# Designing a minibinder against a bacterial EndoU nuclease domain

The target is an EndoU nuclease domain-containing protein from Lachnospiraceae bacteria, and the sequence used here may represent just one domain.

Target sequence: MLETSYGKSTLNSLKNTENFTDSAIEHIFEGQVNARGKAVGYHYKGIEGTSGNVIPGTESSVNNIGVYKAQVEVNGIPKTANGGFSTFYSKNLSPQQVVDAINEAYSNCELKLGTRNTYQGVANNGMKIDMFLDQSGKIISAFPEE

Starting binder, a helical protein of 67 residues: MSAELRAIKARARRRLAEYFGPDLETSPPARAVYRFIEENDDPRDLYEALDYIDGNTLALFLAREFY

Here is the predicted structure of the unmutated complex.
Amino acid sequence: MLETSYGKSTLNSLKNTENFTDSAIEHIFEGQVNARGKAVGYHYKGIEGTSGNVIPGTESSVNNIGVYKAQVEVNGIPKTANGGFSTFYSKNLSPQQVVDAINEAYSNCELKLGTRNTYQGVANNGMKIDMFLDQSGKIISAFPEE
Amino acid sequence: MSAELRAIKARARRRLAEYFGPDLETSPPARAVYRFIEENDDPRDLYEALDYIDGNTLALFLAREFY
Repeated sequence: MLETSYGKSTLNSLKNTENFTDSAIEHIFEGQVNARGKAVGYHYKGIEGTSGNVIPGTESSVNNIGVYKAQVEVNGIPKTANGGFSTFYSKNLSPQQVVDAINEAYSNCELKLGTRNTYQGVANNGMKIDMFLDQSGKIISAFPEE
Repeated sequence: MSAELRAIKARARRRLAEYFGPDLETSPPARAVYRFIEENDDPRDLYEALDYIDGNTLALFLAREFY
């Protein structure tokens, strides 16, 4: 499948990020290596040169709105949480459209029953997005639900 | 397992159960933290997890460790 590719400088030009914590864009679009040396985050594939990469051959089929899951690594370090999987926004969305969808879900999000700390909202296209928020209500991480 | 390590894990499990209540056994975030407590033998990591639970900032821990 031919996919649109974006340069890494796209991350520096994203608009409407005031509801995100300082590290959330990096977390979502590149992933991070945490204090225990483990990979975490990385929920969008399509930007070249990111620290995060999908491990080849691990992508699931996409659902009706293009959401899928795949095993990930960050700077060559594999994620081990959740079986190594992250859930991914549709390849048909640009990075700015992902940010816009997260803001749409954020505007209607509610505490997800049974979690005590996970918020879920719905973007205009019907995509459910799970979020962790800091104590001021800013987005720490946001990832699509399958 | 040392007595100190055993005591830290017991305390962390108890505090986690108090935080999640009836959702402890079914919530994926709860199960992730529970597994972290069970599988991690570094007291510093366990005290760190306790600090997030006691400080009511577990969402940050979840994002930085699992999501």

The site on the target combines strand residues, including Asn34, Phe132, Ile140 and Phe143, with the helical His27 and several loops. These loops carry Arg36, Lys79 to Asn82, Gly114 to Asn117, and Gln135.

All structures here are models, and the effects on binding are estimates that no experiment has tested. Each round mutates the reference, meaning the best binder so far, and is judged against it.

## Round 1: Y19F

Problem: What happens when Tyr19, in the binder's first helix, loses its hydroxyl through Y19F?

Solution: The result is a predicted loss, and the starting design remains the reference. Like tyrosine, Phe19 rests against target Arg116, and its backbone now also hydrogen bonds to that residue. These contacts do not explain the decline.

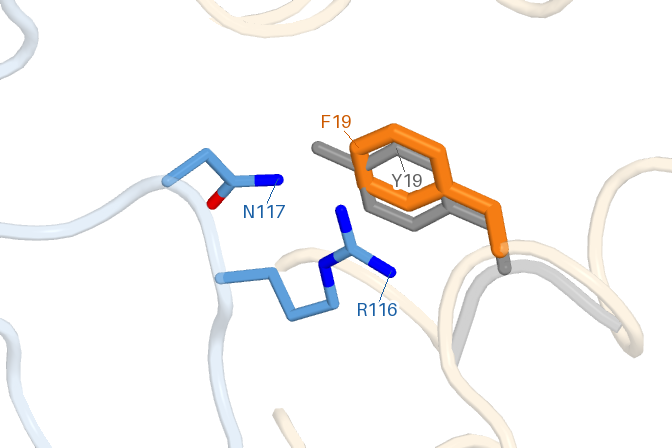
Y19F beside target Arg116 and Asn117, with the old side chain in gray, the new one in orange and target residues in blue. Each close-up shows one of several predicted models, with close polar atoms joined by dashes; the text counts only contacts that most of the models share.

## Round 2: L58T

Problem: How does the binder respond to L58T in helix 5?

Solution: A large loss is predicted, so Leu58 stays. The leucine only grazes target Asn117, yet the variant cannot be placed reliably on the target. Threonine is smaller, more polar and less suited to helices, so it may weaken the binder's own packing.

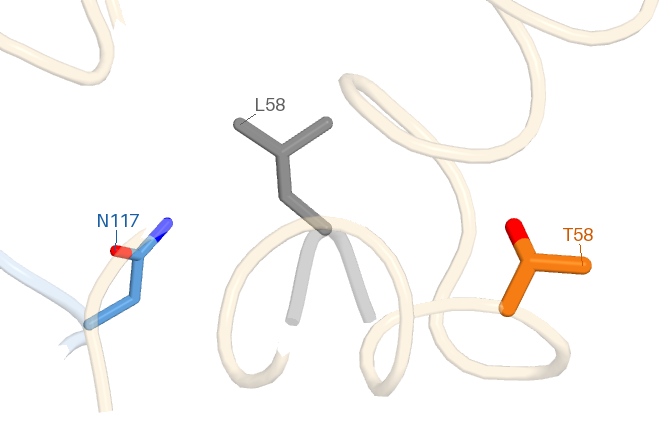
L58T near target Asn117, with the variant overlaid on the earlier design's pose.

## Round 3: F20W

Problem: What does F20W, a larger aromatic residue in helix 1, do?

Solution: It gives a predicted loss and is dropped. Trp20 keeps phenylalanine's packing against target Arg116 and adds a hydrogen bond to the backbone of Thr115. Binder Tyr67 also gains a backbone-to-backbone bond with target Gly41. The bulkier ring may carry a cost that these additions do not reveal.

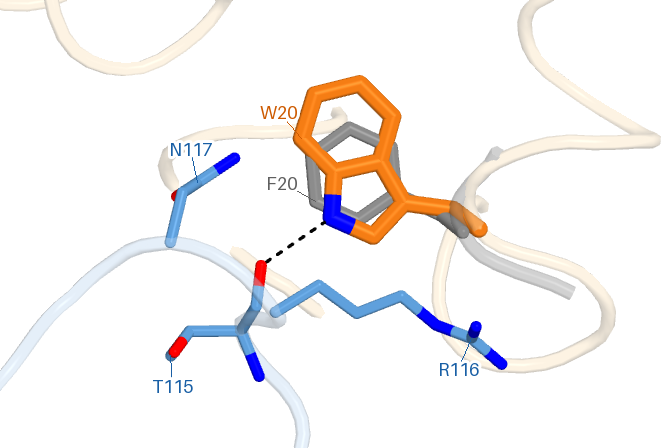
F20W with target Thr115, Arg116 and Asn117.

## Round 4: F36Y

Problem: What follows from adding a hydroxyl in helix 3 with F36Y?

Solution: The mutation brings a large predicted loss and is discarded. Binder Phe36 lies against target Arg36, whereas the tyrosine variant has no dependable binding pose. Perhaps the hydroxyl finds neither room nor a polar partner.

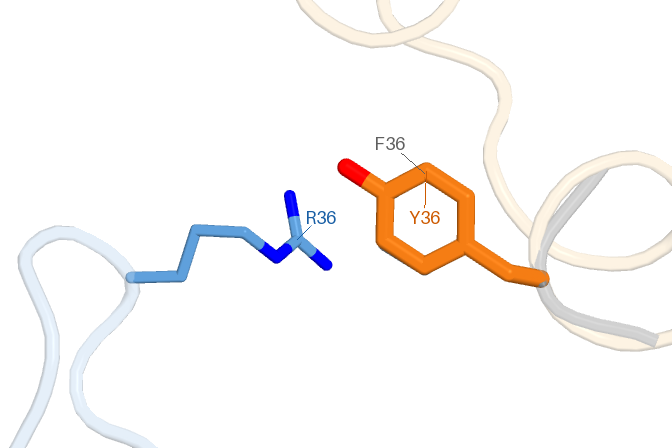
F36Y next to target Arg36.

## Round 5: Y19F/F20Y/E48D

Problem: How does Y19F/F20Y/E48D fare, with two aromatic swaps in helix 1 and a shorter acid in helix 4?

Solution: The combination yields a predicted gain and becomes the reference. Both rings still lie against target Arg116, but Phe19 now also touches Asn117, and Tyr20 hydrogen bonds to it. Asp48 preserves glutamate's salt bridge with target Arg36. Meanwhile, binder Thr57 loses contact with target Gln135, as does binder Ala63 with target Phe132.

The reach to Asn117 is a plausible benefit, but no single mutation can take the credit. Y19F alone is unfavorable in round 1, so its neighbors may matter.

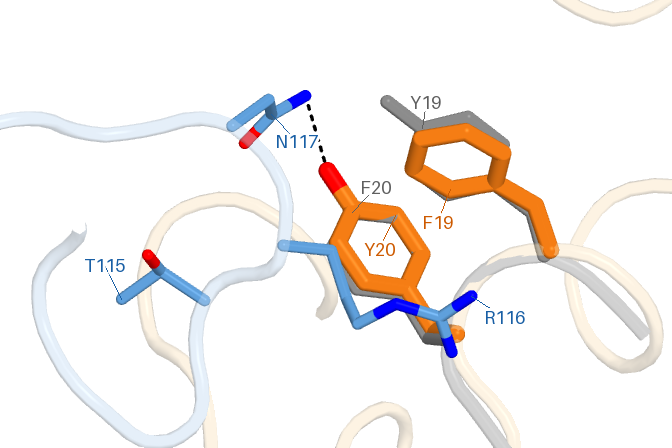
F20Y and Y19F with target Thr115, Arg116 and Asn117.

## Round 6: A59S

Problem: What is the effect of A59S, which adds a hydroxyl in helix 5?

Solution: Predicted binding is essentially unchanged, and the reference keeps Ala59. Alanine packs against target Phe132, while serine only brushes Asn117, Phe132, Leu133 and Ile140. This largely nonpolar patch seems to tolerate either small residue.

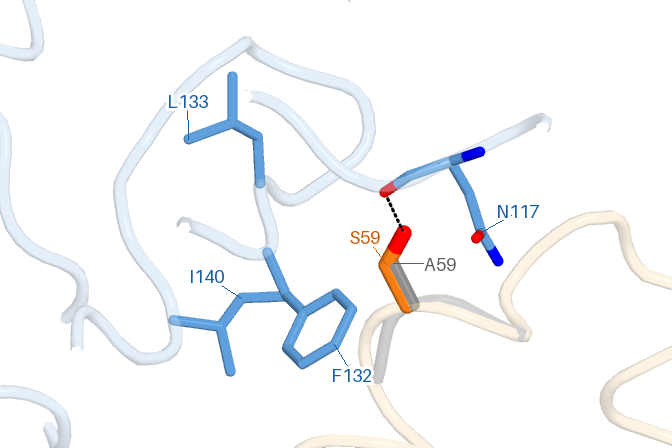
A59S among target Asn117, Phe132, Leu133 and Ile140.

## Round 7: D23N

Problem: What happens when D23N replaces an acid in helix 2 with its amide?

Solution: The models predict a large loss, so Asp23 stays. Both residues sit against target Gly114, leaving the drop unexplained by contacts. The negative charge may matter, perhaps through attraction to nearby target Arg116 or by stabilizing the binder's helix.

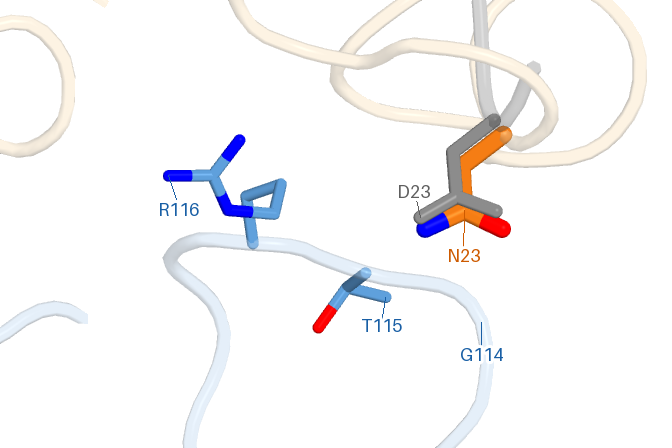
D23N beside target Gly114, Thr115 and Arg116.

## Round 8: Y20W

Problem: How does tryptophan fare at position 20 in the present reference, as Y20W?

Solution: This time the predicted loss is large, and Tyr20 is retained. Trp20 still meets target Arg116 but lacks the hydrogen bond to Asn117. Binder Leu62 gains contact with Asn117, while the backbones of binder Phe66 and Tyr67 lose their bonds to target Lys79 and Ser141, respectively. The larger ring may shift the binder enough to disturb its tail.

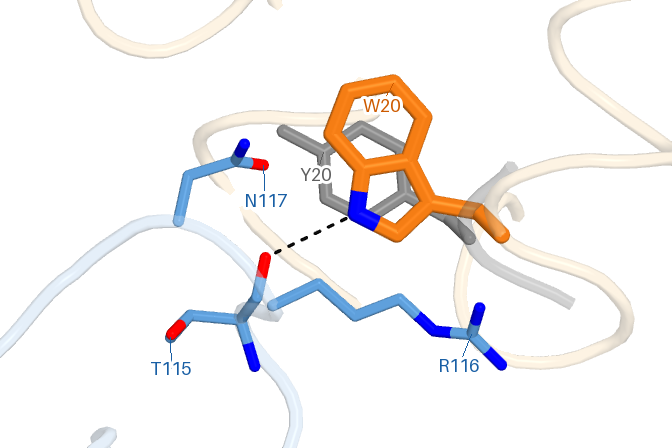
Y20W with target Thr115, Arg116 and Asn117.

## Round 9: S27D

Problem: What does S27D do in the binder loop after helix 2?

Solution: A large predicted gain makes this the new reference. Serine has only glancing contact with target Gly114 and Thr115, whereas Asp27 settles against Thr115. Binder Tyr20 also gains packing against target Asn117. The added charge may suit a loop bearing Arg116, although no salt bridge appears.

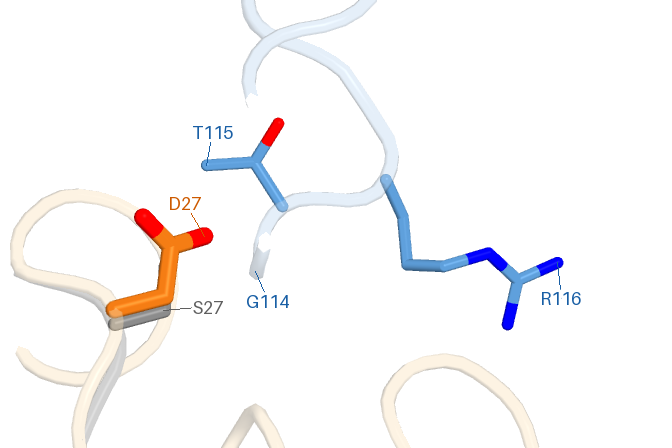
S27D beside target Gly114, Thr115 and Arg116.

## Round 10: D23L

Problem: How does a nonpolar residue perform at position 23, through D23L?

Solution: Leucine causes a large predicted loss and is rejected. It extends aspartate's contact with target Gly114 to Thr115 and Arg116, so touching more of the target is not enough. Both Asn23 and Leu23 remove the carboxylate, suggesting that this group is what the position needs.

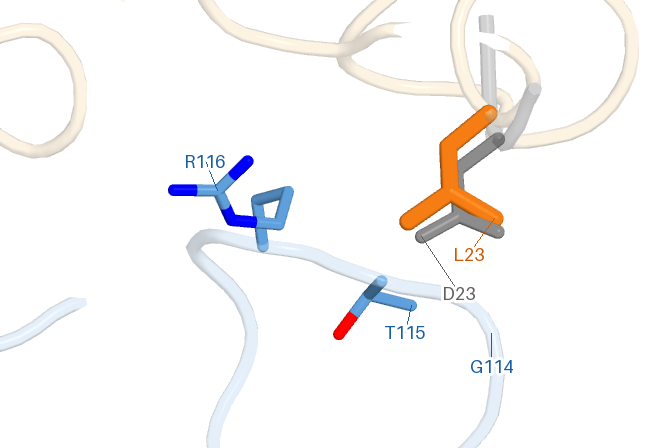
D23L with target Gly114, Thr115 and Arg116.

## Round 11: N56G

Problem: What comes of N56G in the loop before helix 5?

Solution: There is a predicted gain, and Gly56 joins the reference. Asparagine hardly reaches target Gln135, but glycine's backbone hydrogen bonds to it. Having no side chain may let the loop bend into a better position.

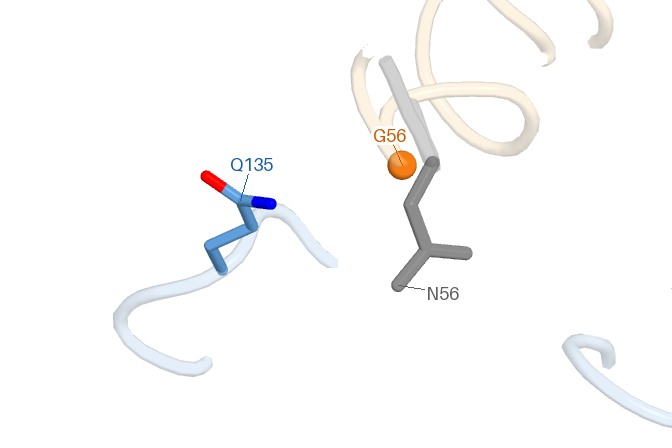
N56G next to target Gln135.

## Round 12: Y20L/A63P/E65L

Problem: What is the joint effect of Y20L/A63P/E65L, spanning helices 1 and 5?

Solution: The set produces a large predicted loss and is not kept. In the reference, Tyr20 engages target Arg116 and Asn117, Ala63 rests on Ile140, and Glu65 forms a hydrogen bond to Asn34 and a salt bridge with Arg36. The variant has no trustworthy pose. Leucine side chains cannot make those polar bonds and proline tends to break helices, but the individual effects cannot be separated.

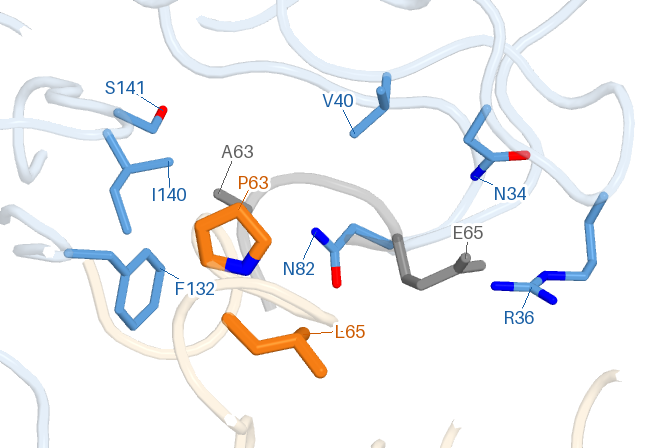
E65L and A63P, overlaid on the earlier design's pose, with target Asn34, Arg36, Val40, Asn82, Phe132, Ile140 and Ser141.

## Round 13: L5A

Problem: What does L5A do near the start of helix 1?

Solution: It leads to a large predicted loss, so Leu5 remains. Neither residue makes lasting contact with the target. Elsewhere, binder Tyr20 stops packing against target Asn117, and binder Leu62 starts to. Leu5 may help hold the helices in register, supporting the interface indirectly.

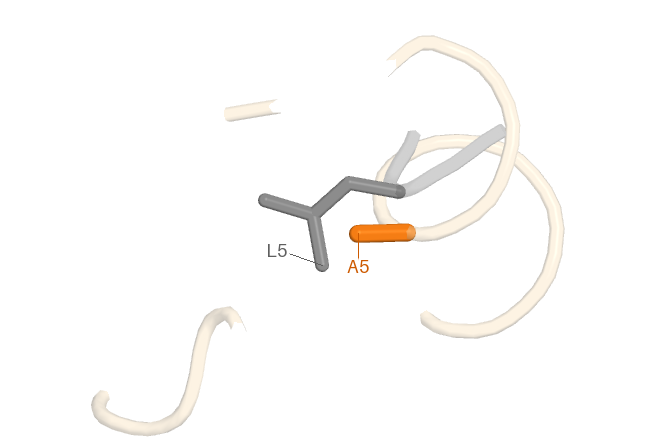
L5A, with no target residue close enough to be drawn.

## Round 14: D23P/F61L/R64N

Problem: How does the binder handle D23P/F61L/R64N in helices 2 and 5?

Solution: Together they incur a large predicted loss, and the reference stands. Beforehand, Asp23 meets target Gly114, Phe61 skims Arg36, and the Arg64 backbone bonds to Asn34. Afterward, the binder's placement is uncertain. Removing Asp23 is suspect, given rounds 7 and 10, but the other mutations may contribute.

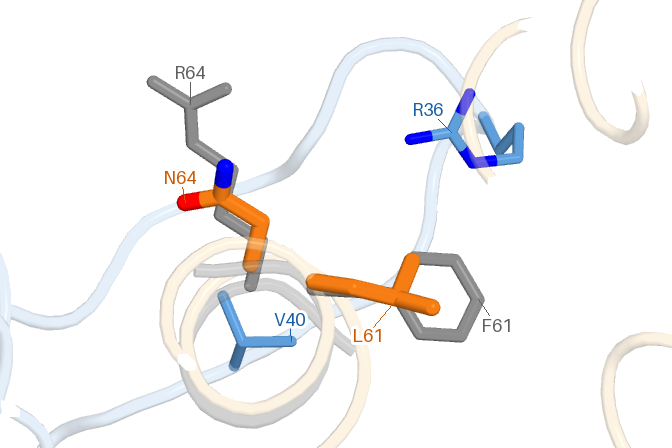
R64N and F61L near target Arg36 and Val40.

## Round 15: Y20F/A32K/R64N

Problem: What results from Y20F/A32K/R64N, in helices 1, 3 and 5?

Solution: The net effect is a predicted loss, so none is carried forward. Phe20 keeps its packing on target Arg116 and adds a backbone bond to it, but gives up tyrosine's contacts with Asn117. Lys32 packs against and hydrogen bonds to target Asn82, where alanine has no stable contact. Asn64 preserves the backbone bond to target Asn34.

Elsewhere, binder Asp27 bonds to the target's Arg116 backbone, Leu62 touches Asn117 and Ala63 regains Phe132, while Tyr67 loses its bond to Ser141. Removing the Tyr20 hydroxyl could explain the result, but this round does not isolate it.

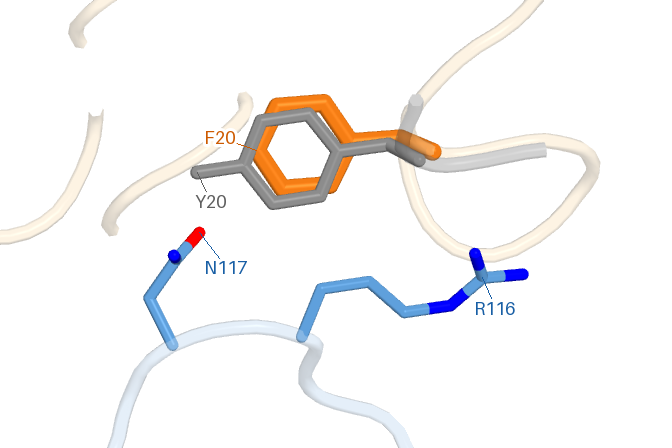
Y20F with target Arg116 and Asn117.

## Round 16: F66S

Problem: What happens when F66S shrinks the last residue of helix 5?

Solution: The prediction is a large loss, and Phe66 stays. Phenylalanine packs on target Ala81 while its backbone bonds to Lys79 and Asn82. With serine, no convincing pose emerges. Serine could make the same backbone bonds, so the ring probably helps hold this end in place.

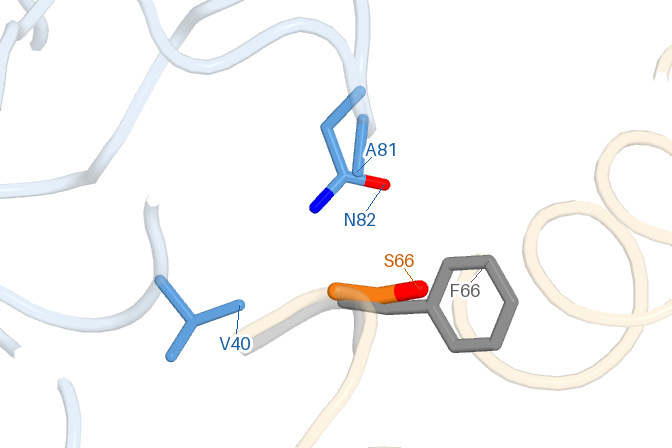
F66S near target Val40, Ala81 and Asn82.

## What this target wants from a binder

The best design is the reference from round 11, carrying Y19F/F20Y/S27D/E48D/N56G. It shows a large predicted gain over the start, and its interface is modeled with confidence.

Final binder: MSAELRAIKARARRRLAEFYGPDLETDPPARAVYRFIEENDDPRDLYDALDYIDGGTLALFLAREFY

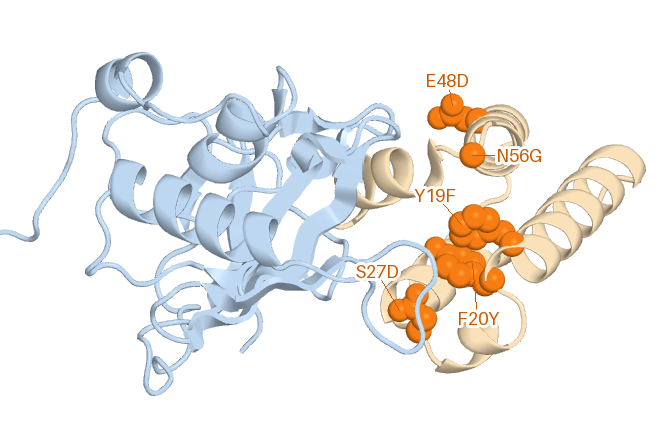
The final complex, with the target in pale blue, the binder in pale orange and side chains that differ from the start as orange spheres.

Along the target's Gly114 to Asn117 loop, the predictions favor aromatic residues at binder positions 19 and 20 and aspartates at 23 and 27. Tyr20 both packs and hydrogen bonds there. Around target Arg36, the favored design places Phe36 and the acids Asp45, Asp48 and Glu65, although the acids are not tested individually.

Binder Pro29, Ala59, Leu60, Leu62 and Ala63 supply nonpolar cover for target Phe132 and Ile140, with serine tolerated at 59. Gly56 offers its backbone to target Gln135. At the binder's end, Arg64, Phe66 and Tyr67 make backbone hydrogen bonds, while the two rings meet target Ala81, Phe132 and Phe143.

The predictions argue against tryptophan at 20, removing the acid at 23, tyrosine at 36 and serine at 66. They also favor keeping Leu5 and Leu58, which have little or no contact with the target but may support the binder's shape.